Designing a minibinder against MntR

How do you grip a surface where aromatic rings sit right beside charged side chains? That is the problem at this site on MntR, a bacterial transcriptional regulator. Tyrosine and phenylalanine offer nonpolar packing, but the arginines and aspartate among them are costly to take out of water without a polar partner.

Target sequence: MEDESINDSAYWREFEKNELTHSAAHYLMAIDSLREEFGYARVTDVAVKLEVSRGAASMSIAHLKKRGWVTEDPNRFLLLAEEGHAMAKIVEQNFRILSKFFTEILGSPKEIALSDACKMEHLISPETSQRLEKLIDLYDSDPKLAKALDKAQ

Starting binder, 79 residues: SLLARAIELAREMVARDPERYRRYLEQLERIRDTGDRSEEAQQELYGPRGGDPLILEFIRVTDELFDEWLAEAEAERRQ

This is the structural model for those sequences.
């Protein structure tokens, strides 16, 4: 029989790449948040915050260190490198803009909007999200446009 | 050993504030006595926070200990 799994394998590899990038963003944001709250972040703290095993957190963090996104402070606790901090901020900004677009312009129920935004936040470029933000700003400032878009829903 | 070091640090912590830190010493001693190094047993040690050099050293040593146990468990699975 011809192998239907060829397409399934390609699909799963793309999905896993996206899941790994999504996971990476959440690890970076967790480290940033923990350092802001407590002044340091250790692997155990990240594992608790993300509700994953310590082993899984250790492996993911080691990968992020190899990418140059995570480093250590003088006490050997986790610290975001400059590039890791920039990536975390981009993803956070994308999430905020997508969430607002889905809820305010498209009228999606909040739970669906937040879930979709979370899935997409690491997939869109900052240029795209910035253009979406300009559209949201126009919607907020132009009653005729807002009324027309609300009718289309 | 890292476990012995962690116990020594925990004893110093208990000397400073027994009500706050006794549970961590007791858990380390249970792990030493029973050999239960499961993630559940380890999670009981996640609690200490602070900028105090003693607490920070305990945190570092316990994190290294968990890495050591993970590596040992991985090696045993390959046998």
């Amino acid at each position: 029989m011809e192998d239907e799994s060829i397409n399934d394998s390609a699909y799963w590899r793309e999905f896993e790449k996206n899941e790994l990038t999504h996971s990476a963003a959440h690890y970076l944001m967790a480290i940033d948040s923990l350092r802001e709250e407590f002044g340091y972040a250790r692997v155990t703290d990240v594992a608790v915050k993300l509700e994953v095993s310590r082993g899984a957190a250790s492996m993911s963090i080691a990968h992020l260190k190899k990418r140059g996104w995570v480093t250590e402070d003088p006490n050997r606790f986790l610290l975001l490198a400059e590039e890791g901090h920039a990536m975390a901020k981009i993803v956070e900004q994308n999430f905020r803009i997508l969430s607002k677009f889905f809820t305010e312009i498209l009228g999606s129920p909040k739970e669906i909007a937040l879930s979709d935004a979370c899935k997409m936040e690491h997939l869109i470029s900052p240029e795209t999200s910035q253009r979406l933000e300009k559209l949201i700003d126009l919607y907020d400032s132009d009653p005729k446009l807002a009324k027309a878009l609300d009718k289309a829903q | 050993s890292l476990l012995a070091r962690a116990i020594e640090l925990a004893r110093e912590m208990v000397a400073r504030d027994p009500e706050r830190y006794r549970r961590y010493l007791e858990q380390l001693e249970r792990i030493r006595d029973t050999g239960d190094r499961s993630e559940e047993a380890q999670q009981e040690l996640y609690g200490p926070r602070g900028g105090d050099p003693l607490i920070l050293e305990f945190i570092r040593v316990t994190d290294e200990l968990f890495d050591e146990w993970l590596a040992e468990a991985e090696a045993e699975r390959r046998q």

All structures here are predicted, and every change in binding is computed from them rather than measured. Each variant mutates the current lead, which at first is the starting binder.

1. Leucine 56 to isoleucine, in binder helix 4, leaves predicted binding about unchanged. Leucine lies against target Tyr40 and Phe77, while isoleucine reaches only Phe77. The lost contact appears to cost little, but the mutation is not adopted.

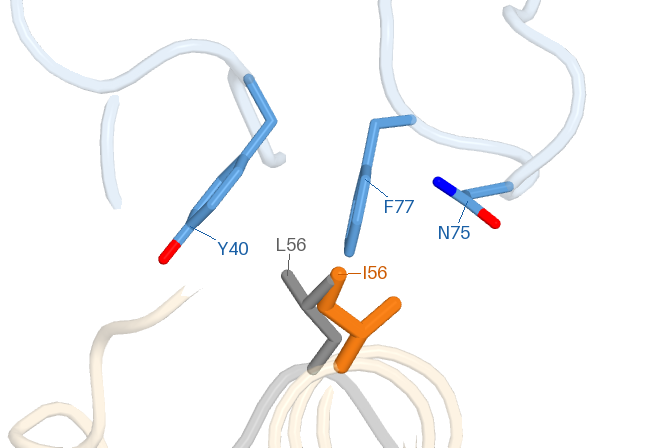
Leucine 56 to isoleucine, with the old side chain gray, the new one orange, and target Tyr40, Asn75 and Phe77 blue. Here and below, any dashes link polar atoms that lie close in one sampled model; a bond that most other predictions lack is treated as absent in the text.

2. Arginine 60 to leucine, also in helix 4, is computed to be unfavorable. The arginine packs against target Arg76 and Phe77, despite sharing a positive charge with Arg76. Leucine removes that repulsion, yet the variant cannot be placed reliably. Arginine's reach or polarity may matter more, and it stays.

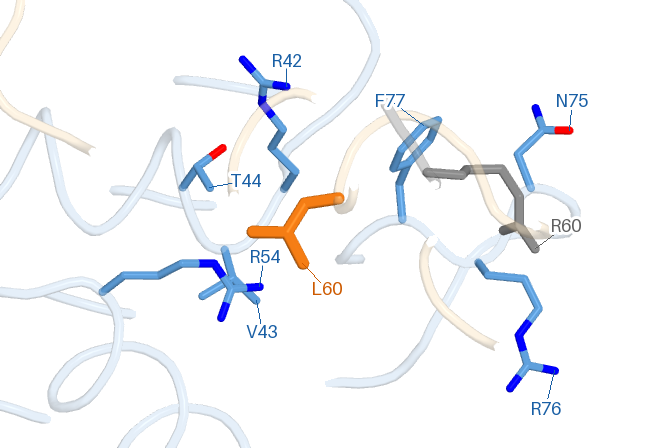
Arginine 60 to leucine, overlaid on the earlier pose, with target Arg42, Arg54, Arg76 and Phe77 among the residues drawn.

3. With isoleucine 59 to phenylalanine in helix 4, predicted affinity holds roughly steady. Isoleucine touches target Tyr40, Arg42 and Phe77. The ring keeps the first two and loses Phe77, while binder Asp67 gains a hydrogen bond to target Ser58. These changes may offset each other, and the current lead stands.

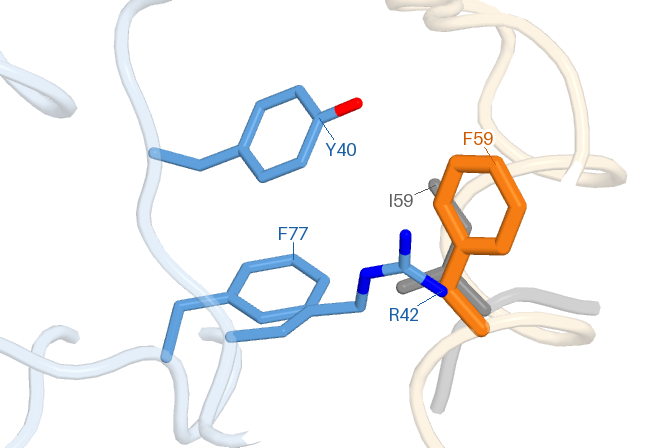
Isoleucine 59 to phenylalanine beside target Tyr40, Arg42 and Phe77.

4. Arginine 49 to phenylalanine, in the binder loop before helix 4, is expected to hurt. Although close to the like-charged target Arg42, the arginine rests against target Phe38 and forms a salt bridge with target Asp45. Phenylalanine yields no dependable pose, plausibly because a ring cannot replace that charge pair. The mutation is dropped.

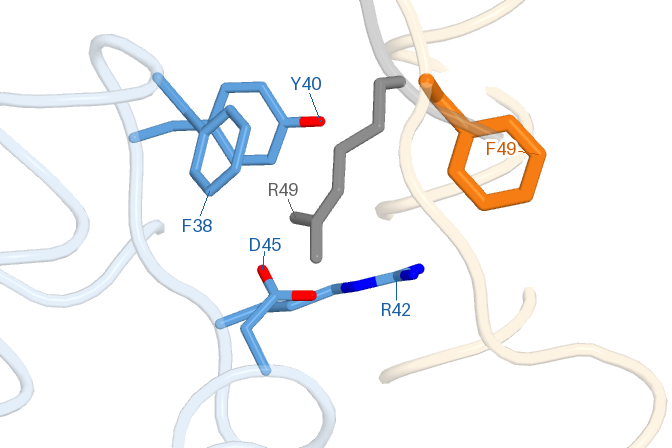
Arginine 49 to phenylalanine with target Phe38, Tyr40, Arg42 and Asp45.

5. Arginine 49 to threonine, leucine 56 to isoleucine and aspartate 67 to leucine together reduce predicted binding. The new contacts are uncertain, but neither threonine nor leucine can make the old salt bridges, from binder Arg49 to target Asp45 and from binder Asp67 in helix 4 to target Arg54. Either loss could contribute, and the set is discarded.

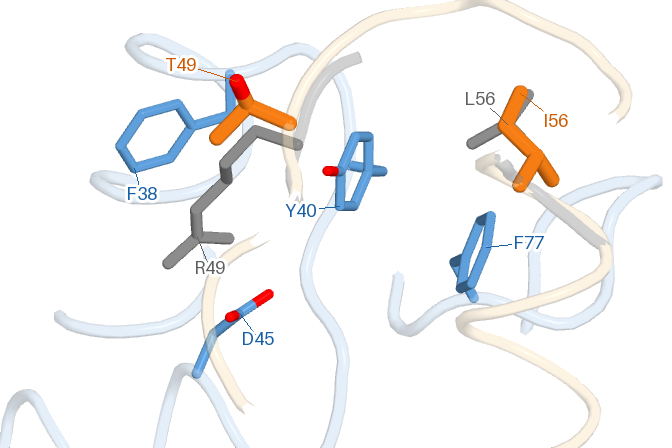
Arginine 49 to threonine and leucine 56 to isoleucine, overlaid on the earlier pose, with target Phe38, Tyr40, Asp45 and Phe77.

6. Glycine 47 to leucine, proline 48 to leucine and leucine 56 to isoleucine are jointly favored by the calculation. In the binder loop, position 47 has no lasting target contact before or after. Pro48 only grazes target Tyr40 and Arg42, whereas Leu48 makes a backbone hydrogen bond to Arg42. Binder Ile56 retains target Tyr40 and Phe77, and binder Glu39 gains packing against target Arg54. Removing proline may let the loop settle differently, though neither loop mutation is tested alone here. This variant becomes the current lead.

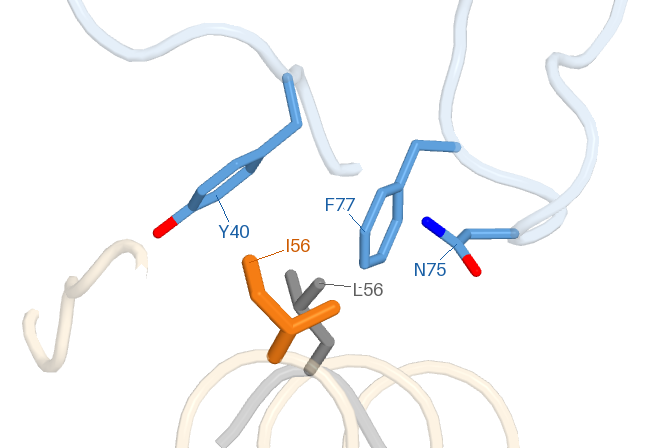
Leucine 56 to isoleucine near target Tyr40, Asn75 and Phe77.

7. Phenylalanine 66 to histidine, in helix 4, makes predicted affinity fall sharply. The phenyl ring covers target Thr44 and Arg54, and with histidine the binding geometry is uncertain. A smaller, more polar ring probably suits this patch poorly, so Phe66 stays.

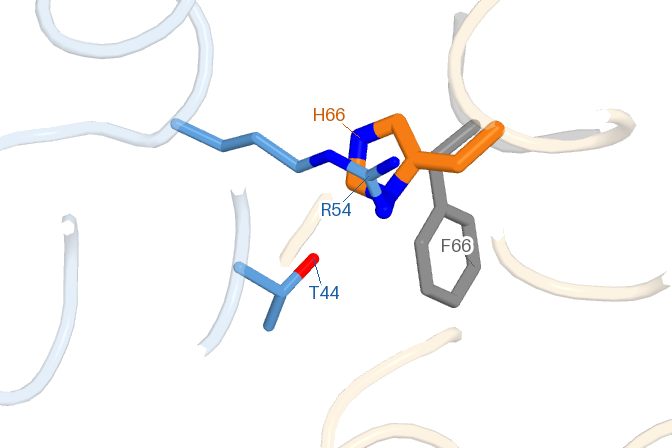
Phenylalanine 66 to histidine with target Thr44 and Arg54.

8. Arginine 49 to methionine is strongly disfavored by the calculation and is not kept. Methionine is long and flexible enough that it might reach target Phe38, but it cannot form the salt bridge to target Asp45, and no reliable pose emerges. Together with the phenylalanine and threonine variants, this suggests that the charge matters.

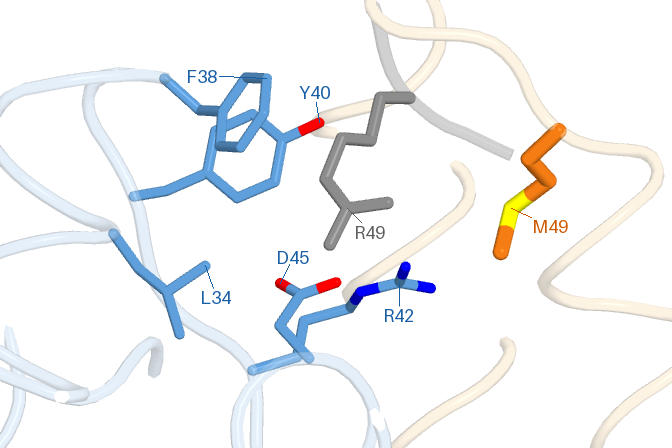
Arginine 49 to methionine, overlaid on the earlier pose, with target Leu34, Phe38, Tyr40, Arg42 and Asp45.

9. Leucine 45 to lysine, in binder helix 3, lowers predicted binding. Leucine only brushes target Arg42, and the lysine variant has no trustworthy placement, so the contacts explain little. Repulsion from Arg42 or disturbed packing within the binder is possible. Leucine is retained.

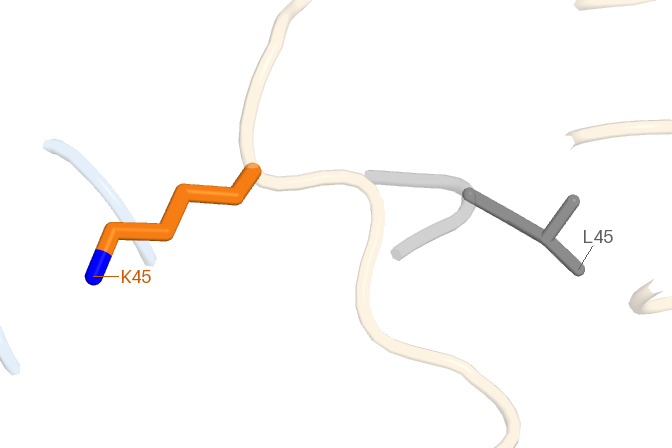
Leucine 45 to lysine, overlaid on the earlier pose, with no target residue near enough to draw.

10. Isoleucine 59 to methionine improves predicted binding. Both side chains contact target Tyr40, Arg42 and Phe77, while binder Ile56 loses touch with Tyr40. A flexible, unbranched chain may fit among these partners better than branched isoleucine or rigid phenylalanine. Met59 joins the current lead.

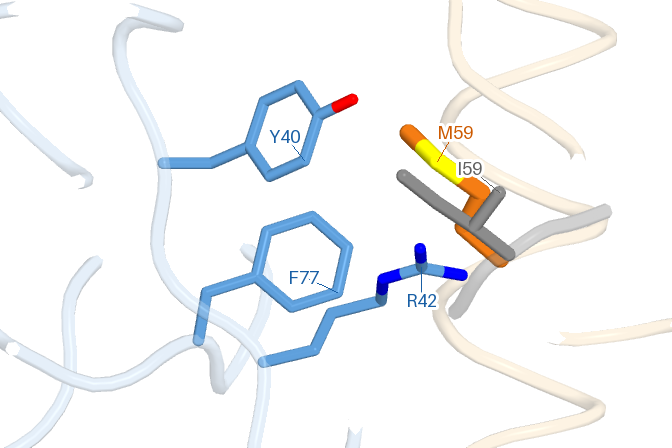
Isoleucine 59 to methionine among target Tyr40, Arg42 and Phe77.

11. Glutamine 43 to glutamate, in helix 3, is computed to be favorable. Neither residue holds a contact with the target, so the effect looks indirect. Target Arg76 gains packing from binder Arg60 and Glu64 and a salt bridge from binder Asp67, while Arg60 leaves target Phe77. Extra negative charge may suit this arginine-rich surface. Glu43 is carried forward.

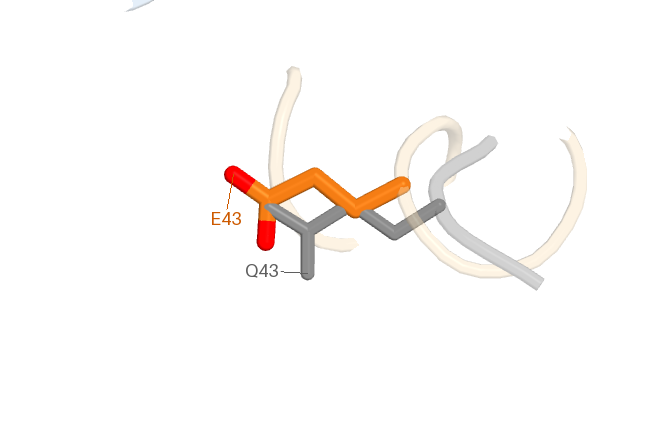
Glutamine 43 to glutamate, with no target residue close enough to show.

12. Tyrosine 46 to phenylalanine, phenylalanine 66 to tyrosine and leucine 70 to glutamate are together expected to hurt badly. Binder loop position 46 loses target Val48 but keeps its other partners, and binder Tyr66 still covers target Thr44 and Arg54. In helix 4, position 70 trades packing against target Gly55 for packing and a salt bridge with Arg54. The recently gained contacts with target Arg76 disappear. No single mutation can be blamed, but the new salt bridge does not rescue the set, which is rejected.

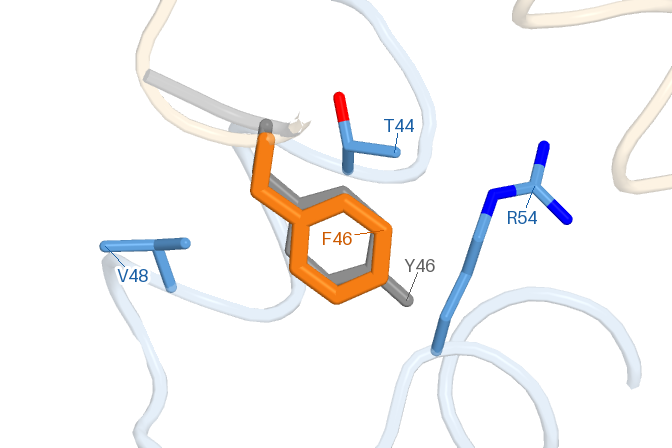
Tyrosine 46 to phenylalanine with target Thr44, Val48 and Arg54.

13. Leucine 47 to glycine restores the original loop residue, and predicted affinity rises. Leucine has no stable target contact and glycine merely skims target Asp45, but the interface shifts elsewhere. Binder Ile56 regains target Tyr40, binder Arg60 regains target Phe77, and binder Thr62 hydrogen-bonds to target Arg42. Meanwhile, binder Tyr46 and Leu48 lose their backbone hydrogen bonds to Arg42, and binder Glu39 stops packing against target Arg54. Glycine's backbone freedom may let helix 4 seat better. This is now the current lead.

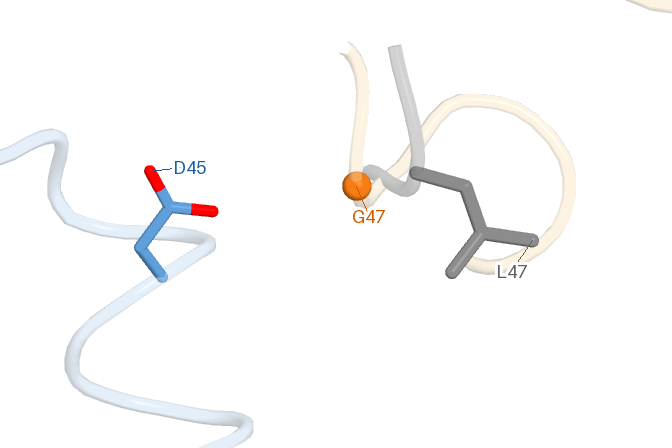
Leucine 47 to glycine near target Asp45.

14. Glutamate 39 to threonine, in helix 3, is computed to be about neutral. Glutamate touches target Ser53 and hydrogen-bonds to the backbone of target Arg54, while threonine makes no persistent contact. Those interactions apparently add little. The current lead keeps Glu39.

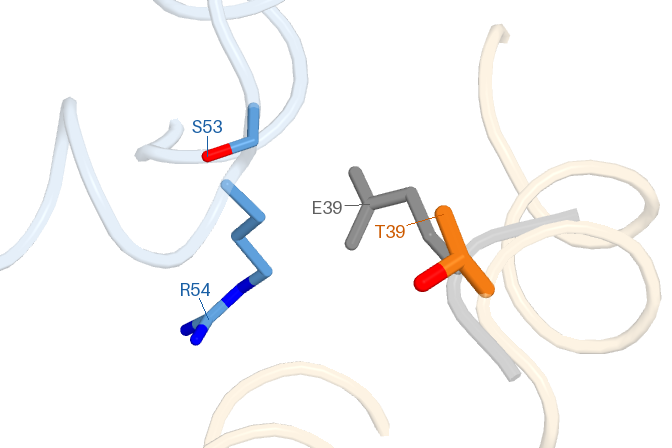
Glutamate 39 to threonine with target Ser53 and Arg54.

15. Aspartate 67 to asparagine leaves predicted binding essentially where it is. The salt bridge to target Arg54 becomes a hydrogen bond, which suggests that a neutral polar partner is enough here. Asp67 remains.

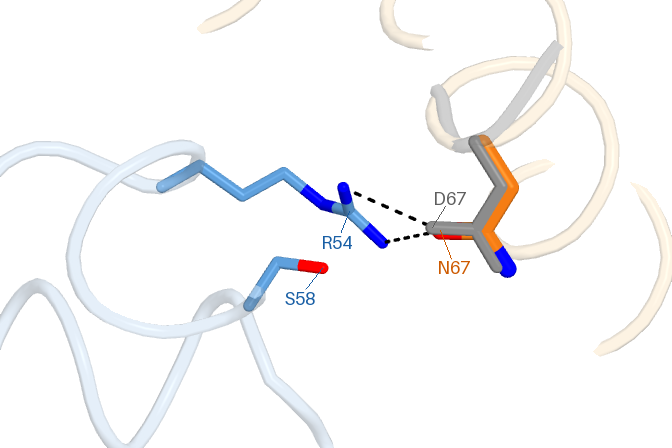
Aspartate 67 to asparagine with target Arg54 and Ser58.

16. Isoleucine 56 to glutamine, phenylalanine 66 to arginine and leucine 70 to histidine greatly reduce predicted binding. In the current lead, Ile56 meets target Tyr40, Asn75 and Phe77, Phe66 meets target Thr44 and Arg54, and Leu70 meets target Gly55. The variant cannot be positioned with confidence and is set aside. Making all three polar probably strips helix 4 of much of its nonpolar grip, though their shares cannot be separated.

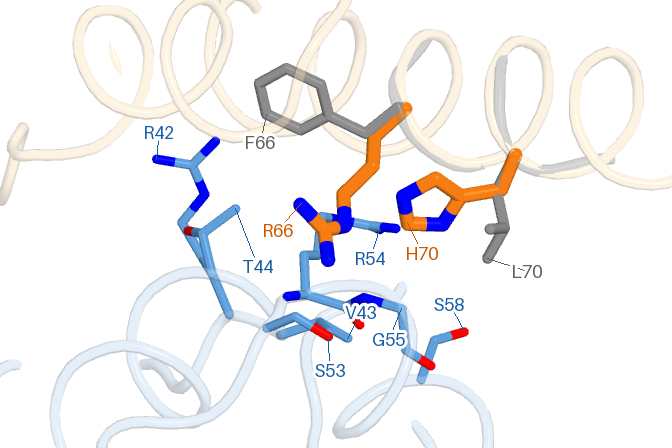
Phenylalanine 66 to arginine and leucine 70 to histidine, overlaid on the earlier pose, with target residues including Thr44, Arg54 and Gly55.

The best design overall is variant 13, which has a confidently modelled interface and far better predicted binding than the start. It carries glutamine 43 to glutamate, proline 48 to leucine, leucine 56 to isoleucine and isoleucine 59 to methionine.

Final sequence: SLLARAIELAREMVARDPERYRRYLEQLERIRDTGDRSEEAQEELYGLRGGDPLIIEFMRVTDELFDEWLAEAEAERRQ

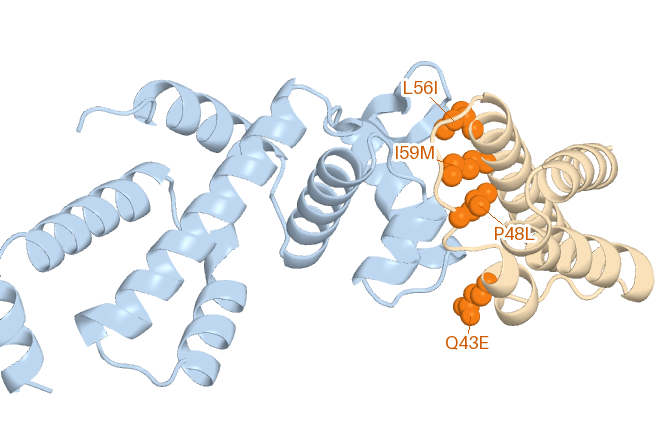
The final complex, with the target pale blue, the binder pale orange and the side chains that differ from the start as orange spheres.

So what does MntR want? The predictions favor nonpolar packing along binder helix 4: leucine or isoleucine at 56 and methionine at 59 against target Tyr40 and Phe77, and phenylalanine at 66 over target Thr44 and Arg54. Binder Leu70 covers target Gly55, although it is never tested alone.

Around that core, they favor binder Arg49 paired with target Asp45 and binder Arg60 lying against target Asn75 and Phe77, with either aspartate or asparagine at 67 facing target Arg54. In the final model, binder Thr62 and Asp63 also engage target Arg42, and binder Tyr46 rests on target Thr44 and Val48. Away from the main contacts, the calculation prefers glutamate at binder position 43 and glycine at 47, alongside Leu48.

The mutations to avoid, by these predictions, are uncharged replacements for binder Arg49, leucine at 60, lysine at 45, histidine at 66, and several polar substitutions at once on the packing face of helix 4.